The target was a DUF371 domain-containing protein from Haloarchaeobius, or possibly one domain of that protein. Its binding site consisted mostly of loops, with a small contribution from strands, and the starting binder was a helical minibinder of 70 residues. Every structure and every statement about binding here came from computational prediction, and none was measured.

Target sequence: MKEVIHARGHENVSAEHTSTFEVTTDDYLTPAGDCILAVDADRSPADFDPAFVEACQTQGARITFTIEAGGYSDSVTGLGHPSLEVTSDRSMVGRTSDYVDDRTIMLAAPHAAEGFDRDLVAALAEGAEATVTLEVDA

Starting binder sequence: RKSLKEQVEELAKKLEENGGKFEEEQMDKFNRVRNAVVHKYLSDEEVKELKKLEIKDQIKVLLKVLKENN

This is the structural model for those sequences.
Amino acid sequence: MKEVIHARGHENVSAEHTSTFEVTTDDYLTPAGDCILAVDADRSPADFDPAFVEACQTQGARITFTIEAGGYSDSVTGLGHPSLEVTSDRSMVGRTSDYVDDRTIMLAAPHAAEGFDRDLVAALAEGAEATVTLEVDA
Amino acid sequence: RKSLKEQVEELAKKLEENGGKFEEEQMDKFNRVRNAVVHKYLSDEEVKELKKLEIKDQIKVLLKVLKENN
Repeated sequence: MKEVIHARGHENVSAEHTSTFEVTTDDYLTPAGDCILAVDADRSPADFDPAFVEACQTQGARITFTIEAGGYSDSVTGLGHPSLEVTSDRSMVGRTSDYVDDRTIMLAAPHAAEGFDRDLVAALAEGAEATVTLEVDA
Repeated sequence: RKSLKEQVEELAKKLEENGGKFEEEQMDKFNRVRNAVVHKYLSDEEVKELKKLEIKDQIKVLLKVLKENN
């Protein structure tokens, strides 16, 4: 099952955060937002198909986040869990930990923002259009 | 309903109680509150300088900014 989100980079994208990565519907980014990969997302977790959300809430579900920009692509796979909410109307967050809030779309990710390909991050920092795909295998 | 100033004051207390460190939930909340404050009141260059400070000193700056801008 898949959800596709269209977004864009921003000149302040750094992707240096060590515990999370984020995509937001916000149209702004300051240098303080070092987990944010992309802004102006056209969809949020609140917009996801209920069946996709239910699959993410399944014990043992695997969730893959893929981001493409500027001819580069990178992916990270983490875990779903019954505790996930997936209800935010603003942003989505992948985490290396098991902390859950309304933005959380995956747990136990093998890396955070800092682990994404640096050529991809550079394209995002130039403001390239981005396509985000979430895929769940439950 | 808590104002941004109240939220920063609360984070300042939690930081002191935790010996100058935030646990993940507190750090996540600090990042969200900091982003809201700096977006409203600081330039990108001021944000870059702010991030060079230790968290306790960043909190002092955020409180000063909120006091000065109501």

In the starting model, binder helix 2 ran from a patch containing target R95, Y99 and R103 to the target loop spanning Y28 to D34. Helix 3 met the same loop around target P31 and also reached target N12. Each round tested a variant against the parent, meaning the best design up to that point.

## Round 1: N31F

Binder N31, on helix 2, only grazed target H17. Binding was evaluated for N31F, which was predicted to hurt it severely, and the parent was kept.

The variant could not be placed reliably on the target, so its contacts were unknown. A phenyl ring is much larger than an asparagine amide and may have been hard to accommodate in this particular parent.

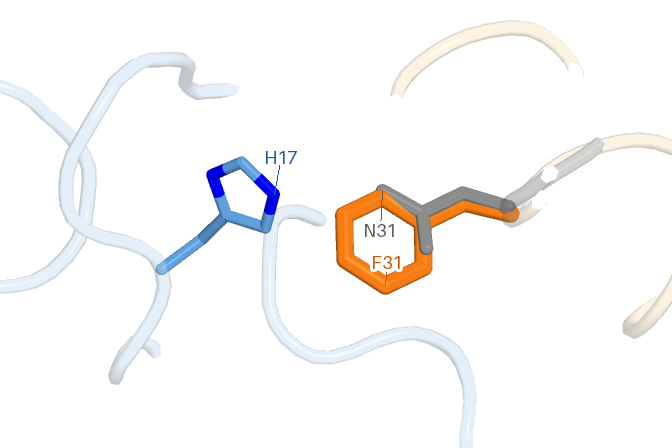
N31F overlaid on the parent's pose beside target H17, with the old side chain in gray, the new one in orange and target residues in blue. Here and below, any dashes link polar atoms that lie close in one sampled model; the text follows the consensus of the predictions, so the two can differ.

## Round 2: D28N

Binder D28, on helix 2, formed salt bridges with target R95 and R103 and rested against target Y99, although it also lay near the negative charge of target D101. D28N lowered predicted affinity sharply and was discarded.

No dependable binding pose emerged. Asparagine has nearly the shape of aspartate but no charge, which suggested that attraction to the arginines mattered much more than any repulsion from target D101.

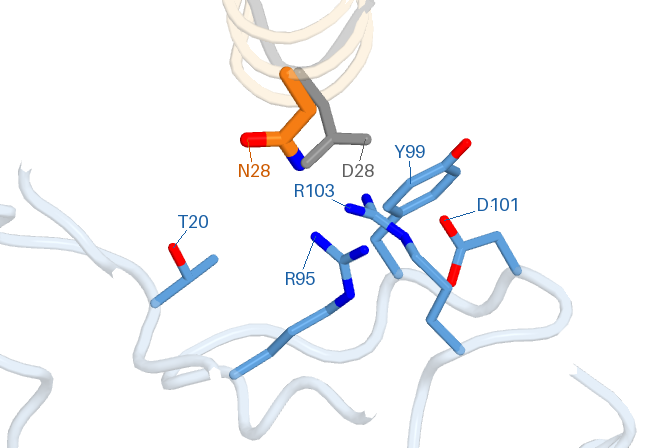
D28N overlaid on the parent's pose, with target T20, R95, Y99, D101 and R103.

## Round 3: D28E

This mutation lengthened the same binder aspartate, the partner of target R95 and R103, by one methylene group. As a result of D28E, predicted affinity fell steeply, and the parent stayed.

The pose was again uncertain. Since glutamate kept the negative charge, charge alone was apparently insufficient. The arginines probably needed a carboxylate held at the shorter reach of aspartate.

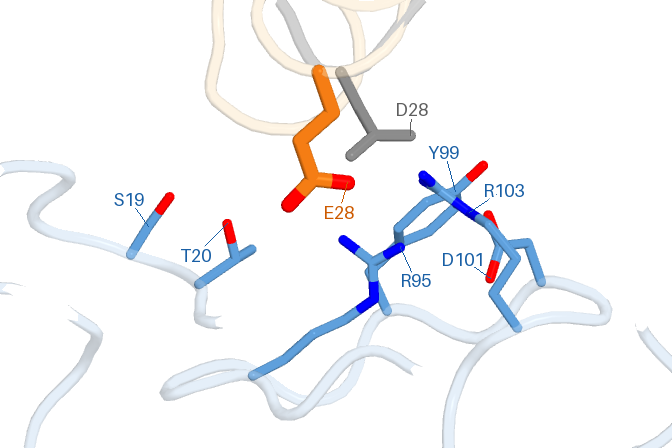
D28E overlaid on the parent's pose, with target S19, T20, R95, Y99, D101 and R103.

## Round 4: R34I+K48L

Binder R34, on helix 2, brushed target A32, while binder K48, on helix 3, lay against target P31. Evaluated together, R34I+K48L neither helped nor hurt predicted binding appreciably, and the pair was not retained.

Binder I34 made no lasting contact, L48 still met the proline, and binder N35 gained a hydrogen bond to target T30. Lysine probably touched the proline through its hydrocarbon stem, a role that leucine could also fill.

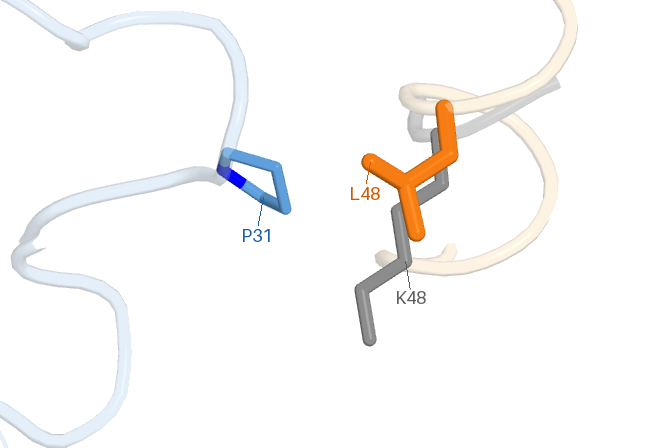
K48L beside target P31.

## Round 5: H39F

Binder H39, on helix 2, leaned on the side of the site formed by target Y28. H39F lowered the modelled affinity and was dropped.

The variant had no trustworthy pose to inspect. Phenylalanine can pair well with tyrosine, so aromatic character alone did not seem to be enough. The smaller size or polar nitrogens of the histidine ring may have mattered.

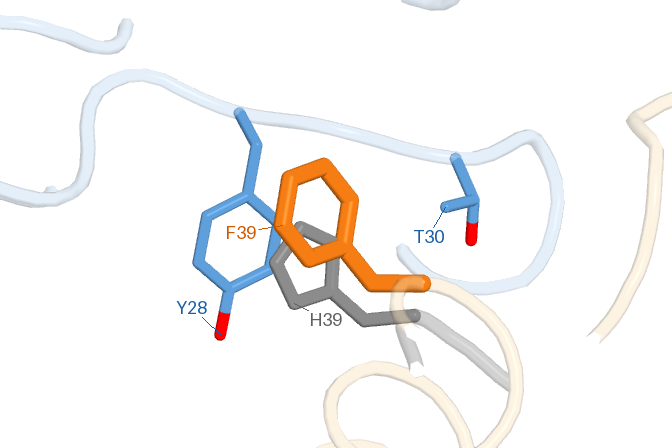
H39F with target Y28 and T30.

## Round 6: R32F

Binder R32, on helix 2, formed a salt bridge with target D101 and lay against target R103, despite their shared positive charge. With R32F, predicted affinity decreased greatly, so the parent was unchanged.

The complex could not be modelled with confidence. Phenylalanine removed the repulsion but also the salt bridge, and a rigid ring probably suited this charged surface less well than a long, flexible arginine.

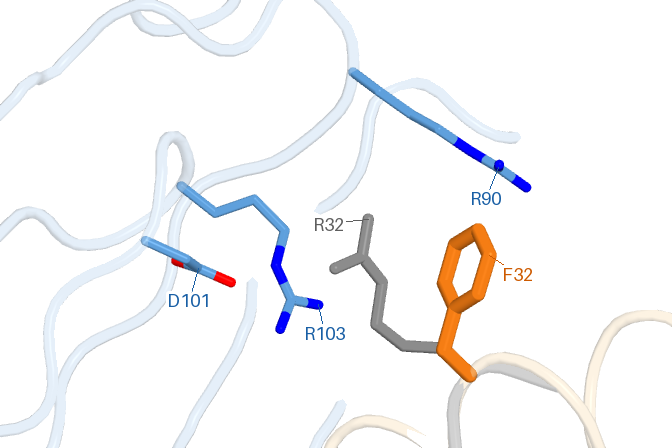
R32F overlaid on the parent's pose, with target R90, D101 and R103.

## Round 7: R34H+V38S

Both positions lay on helix 2, where binder R34 skimmed target A32 and binder V38 sat against target T30. Binding was evaluated for R34H+V38S, which was predicted to help, and this variant became the parent.

Binder H34 made fuller contact with target A32, and S38 stayed against target T30. Nearby, binder N35 gained hydrogen bonds to target T30, including its backbone, while binder R32 moved near the like charge of target R90. The more compact side chains may have let the helix settle against the loop, but neither mutation was tested alone, so the credit belonged to the pair.

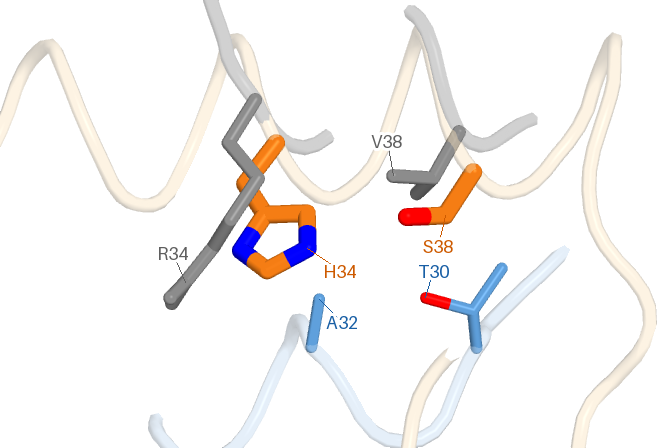
R34H+V38S with target T30 and A32.

## Round 8: N35Q

Binder N35, on helix 2, now hydrogen-bonded to target T30 and its backbone and touched target G33. N35Q raised predicted affinity and was carried forward.

Binder Q35 preserved those hydrogen bonds while fitting against target Y28 and T30. Elsewhere, binder D28 regained contact with target Y99, and binder R32 moved away from target R90. The extra methylene likely let the side chain cover more of the loop without giving up the amide that bonded to it.

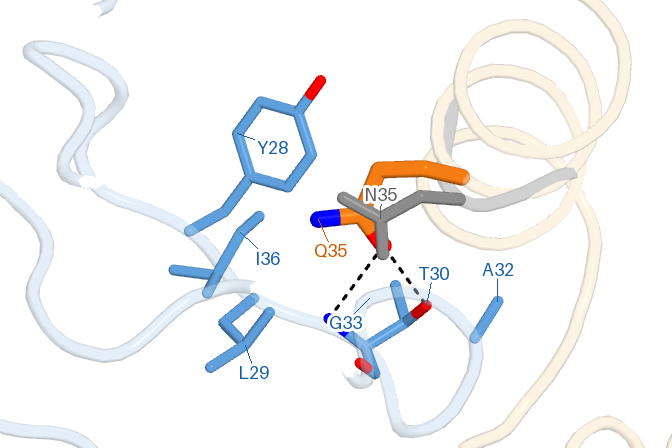
N35Q with target Y28, L29, T30, A32, G33 and I36.

## Round 9: K29E+D44K

Binder K29, on helix 2, had no persistent contact with the target. Binder D44, on helix 3, hydrogen-bonded to target N12, touched target P31 and lay near the like charge of target E11. As a result of K29E+D44K, computed affinity decreased, and neither mutation was kept.

Binder E29 also stayed clear of the target. K44 retained the hydrogen bond and proline contact and lay against target N12, but formed no salt bridge with target E11. Binder Q35 shifted from target Y28 toward target A32 and G33, and binder D28 lost target Y99. These shifts may have outweighed the relief of repulsion, though either charge reversal could have been responsible.

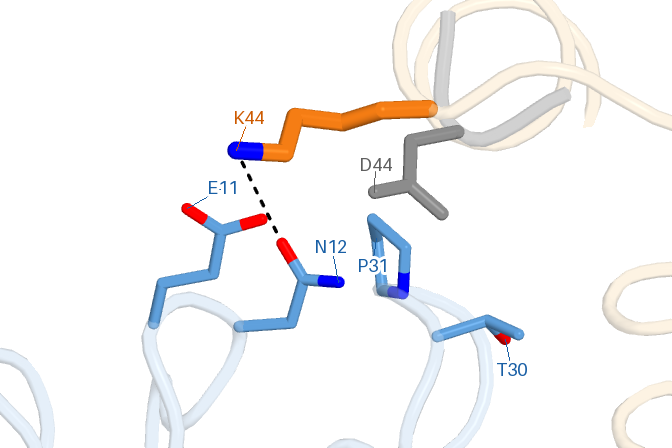
D44K with target E11, N12, T30 and P31.

## Round 10: E24I

In this parent, binder E24 on helix 2 formed a salt bridge with target R95, hydrogen-bonded to target S97 and rested on target Y99. When evaluated, E24I hurt predicted binding and was set aside.

Binder I24 kept only the tyrosine contact, and binder D28 lost its own contact with that ring. A hydrocarbon side chain cannot pair with arginine or accept a hydrogen bond from serine, which probably explained the loss.

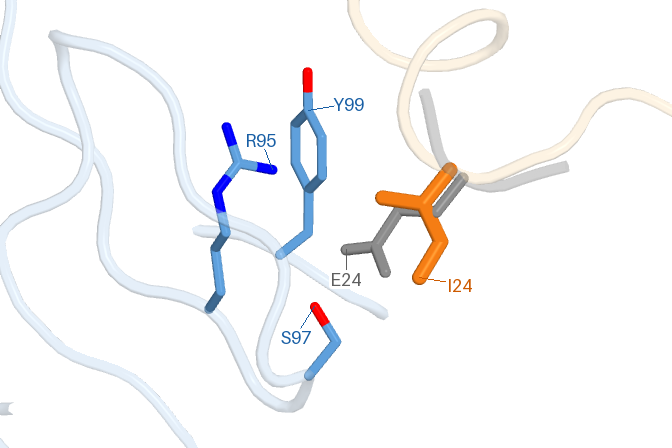
E24I with target R95, S97 and Y99.

## Round 11: Q35L+K48R

Binder Q35 lay against target Y28 and T30 and hydrogen-bonded to the latter, while binder K48 touched target P31. Q35L+K48R lowered predicted affinity drastically, leaving the parent in place.

No reliable pose was found. Loss of the glutamine amide was the likelier cause, because leucine cannot make its hydrogen bonds and position 48 had tolerated a change in round 4. A contribution from the arginine could not be excluded.

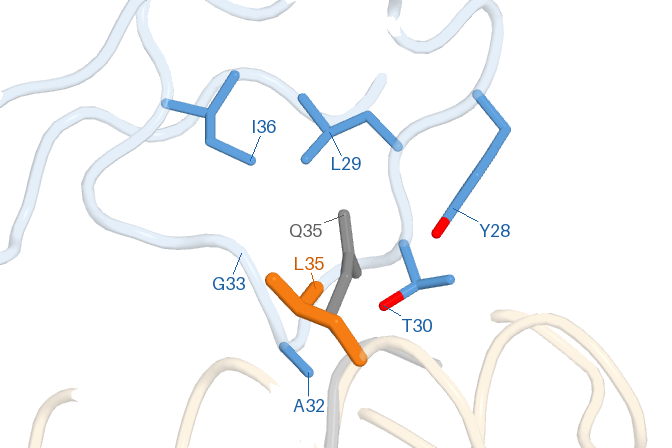
Q35L overlaid on the parent's pose, with target Y28, L29, T30, A32, G33 and I36.

## Round 12: R32Y+D44E

Binder R32 now lay against target R103 without its earlier salt bridge. Binder D44 still bonded to target N12 and touched target P31, close to target E11. With R32Y+D44E, modelled affinity decreased, and the variant was rejected.

Binder Y32 lay against target R90, while E44 reproduced the aspartate's contacts, repulsion included. Binder D28 lost target Y99, and Q35 fitted less closely against target T30. The result was consistent with a ring being unwelcome at position 32, as in round 6, but the two mutations could not be separated.

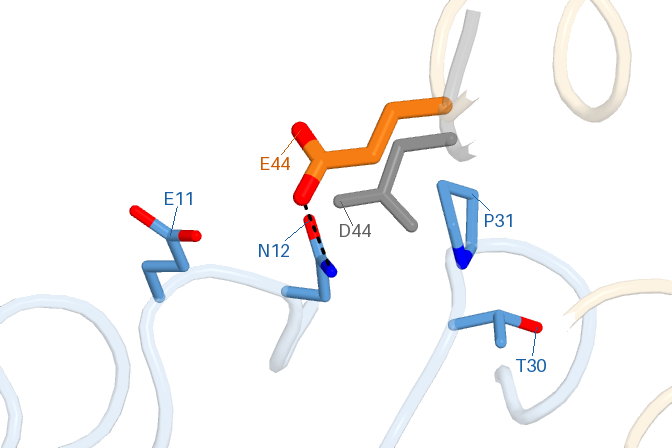
D44E with target E11, N12, T30 and P31.

## Round 13: A36Y+K48Q

Binder A36, on helix 2, made marginal contact with target Y28, and binder K48 sat against target P31. Binding was evaluated for A36Y+K48Q, and the prediction was about level with the parent, which was kept.

Binder Y36 still only grazed target Y28, Q48 maintained the proline contact, and binder Q35 added a contact with target L29. The large ring apparently found little to engage, and position 48 again seemed able to do without a charge.

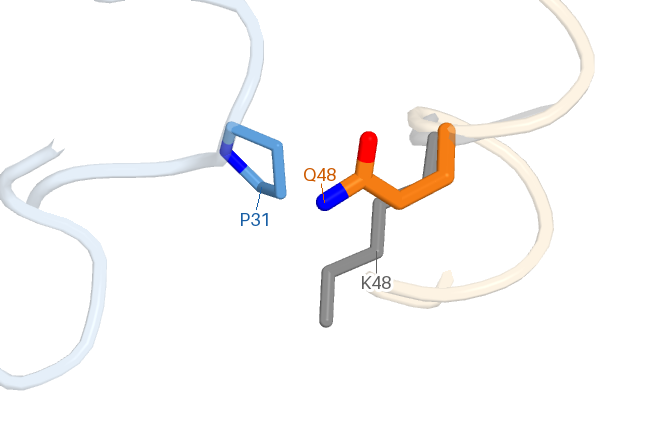
K48Q beside target P31.

## Round 14: A36I

Binder A36, at the fringe of target Y28, was next replaced by a branched aliphatic residue. A36I raised predicted affinity, giving a new parent.

Binder I36 touched the tyrosine only lightly. Binder R32 left target R103 and approached target R90, and binder D28 lost its contact with target Y99. These contacts did not explain the gain, although a subtle change in how the helix sat was possible.

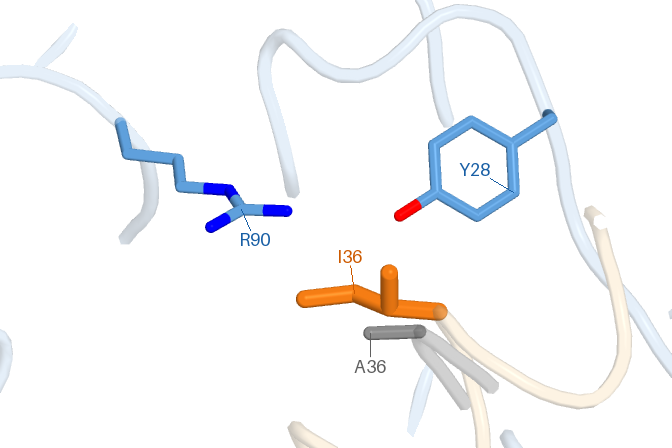
A36I with target Y28 and R90.

## Round 15: E23K+N31F

Binder E23, in the loop before helix 2, made no regular contact with the target, and binder N31 still just brushed target H17. As a result of E23K+N31F, predicted affinity increased, and both mutations were carried forward.

Binder K23 remained free of the target, whereas F31 settled against target H17, plausibly adding useful contact between rings. Yet N31F alone had been strongly disfavored in round 1. The intervening changes on helix 2 may have made room for it, or K23 may have helped by making the binder less negative opposite an acidic target. Neither explanation was isolated, but the comparison showed why a mutation must be judged in its sequence context.

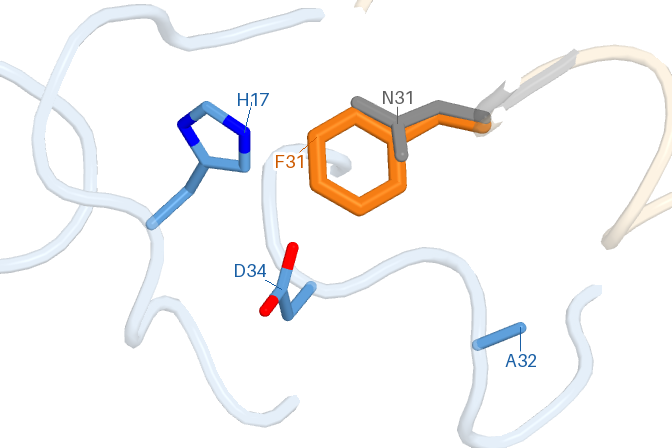
N31F with target H17, A32 and D34.

## Round 16: E24D

Binder E24 still engaged target R95, S97 and Y99. The evaluation of E24D predicted that it hurt binding, so glutamate stayed.

Binder D24 kept the hydrogen bond to target S97 and the contact with target Y99, but lost the salt bridge to target R95. Aspartate was probably too short to reach it. Isoleucine had forfeited the same bridge, suggesting that this position needed both charge and length.

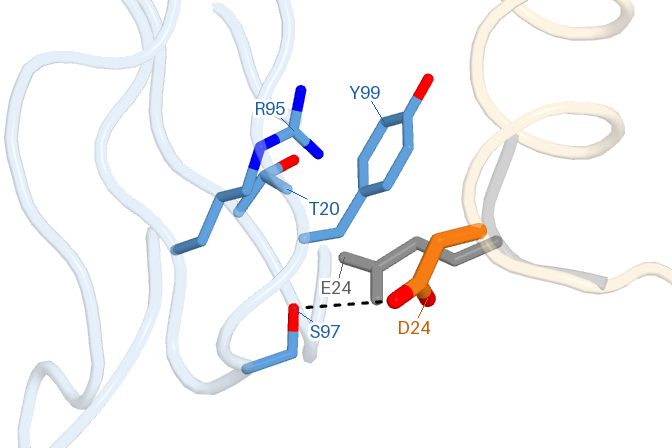
E24D with target T20, R95, S97 and Y99.

## Round 17: D28Y

Binder D28 continued to bridge target R95 and R103, near target D101. D28Y cut predicted affinity severely and was not adopted.

The variant gave no credible pose. Tyrosine both removed the charge and added bulk. Together with the asparagine and glutamate results, this pointed to a strict need for a short acidic side chain.

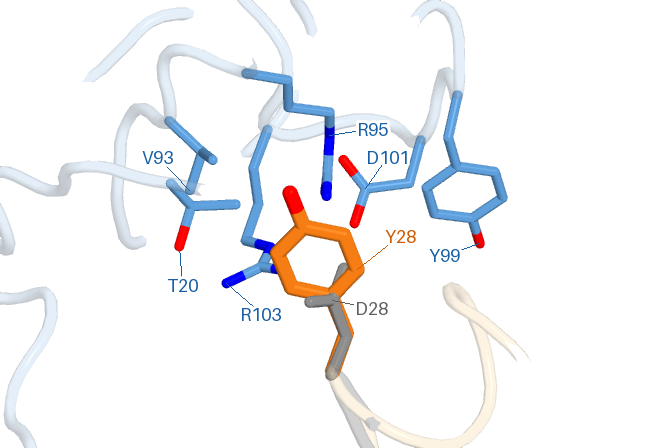
D28Y overlaid on the parent's pose, with target T20, V93, R95, Y99, D101 and R103.

## Round 18: D44N

Binder D44 retained its hydrogen bond to target N12, its contact with target P31 and its proximity to target E11. With D44N, predicted affinity held roughly steady, and the parent remained.

Binder N44 kept the hydrogen bond and the proline contact while removing the like-charge pairing. That repulsion therefore seemed to cost little, perhaps because water screened it.

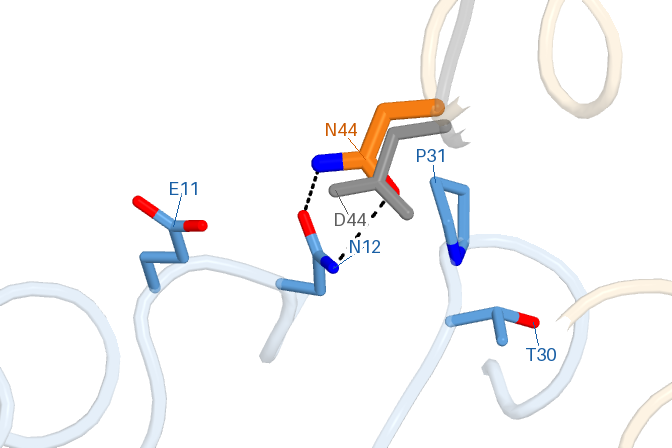
D44N with target E11, N12, T30 and P31.

## Round 19: H39K

Binder H39 still rested against target Y28. Binding was evaluated for H39K, which was predicted to weaken it, and histidine was retained.

Binder K39 also touched the tyrosine, so a lost partner did not account for the decline. As phenylalanine had also fared worse, the position may have preferred a ring that was both compact and polar.

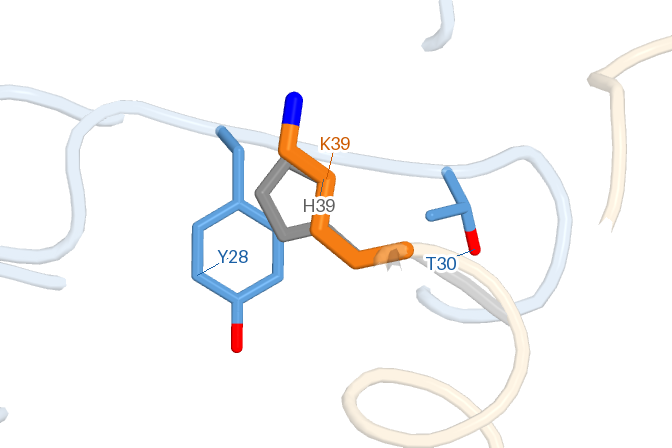
H39K with target Y28 and T30.

## The final design

The best design was the parent established in round 15, carrying E23K+N31F+R34H+N35Q+A36I+V38S. It was predicted to bind far better than the starting design, and its interface was modelled with confidence.

Final binder sequence: RKSLKEQVEELAKKLEENGGKFKEEQMDKFFRVHQIVSHKYLSDEEVKELKKLEIKDQIKVLLKVLKENN

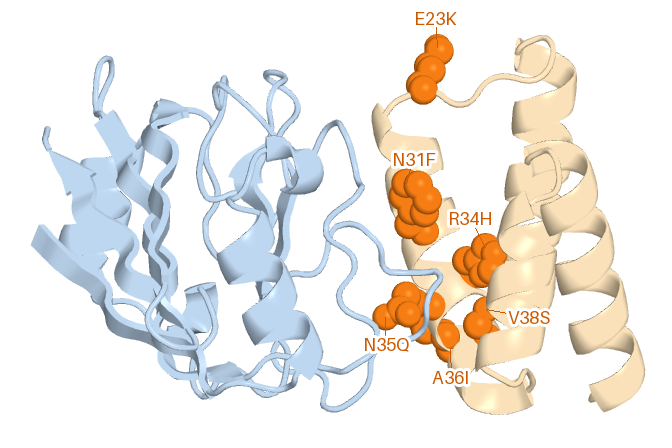
The final complex, with the target in pale blue, the binder in pale orange and side chains that differ from the start as orange spheres.

## What the target wanted from a binder

At the arginine patch, the predictions favored acids of the appropriate length: binder D28 for target R95 and R103, and the longer binder E24 for target R95, S97 and Y99. Binder R32, which ended up against target R90 and salt-bridged to target D26, fared better than variants with an aromatic ring there.

Along the target loop, they favored the amide of binder Q35 bonded to target T30, the H34 and S38 pair against target A32 and T30, and binder H39 against target Y28. Binder I36 helped for unclear reasons, and F31 against target H17 was favored only in the later background, together with K23.

On helix 3, binder position 44 accepted aspartate or asparagine for bonding to target N12, and position 48 appeared to accept lysine, leucine or glutamine against target P31. Binder V47 and K51 also met this loop, with K51 salt-bridged to target D34, and binder E25 touched target Y99, but these positions were never varied.

The predictions argued most clearly against neutralizing or resizing the acids at binder positions 24 and 28, and against replacing H39 with phenylalanine or lysine. They also cautioned against trading the polar groups at positions 32 and 35 for hydrophobic ones.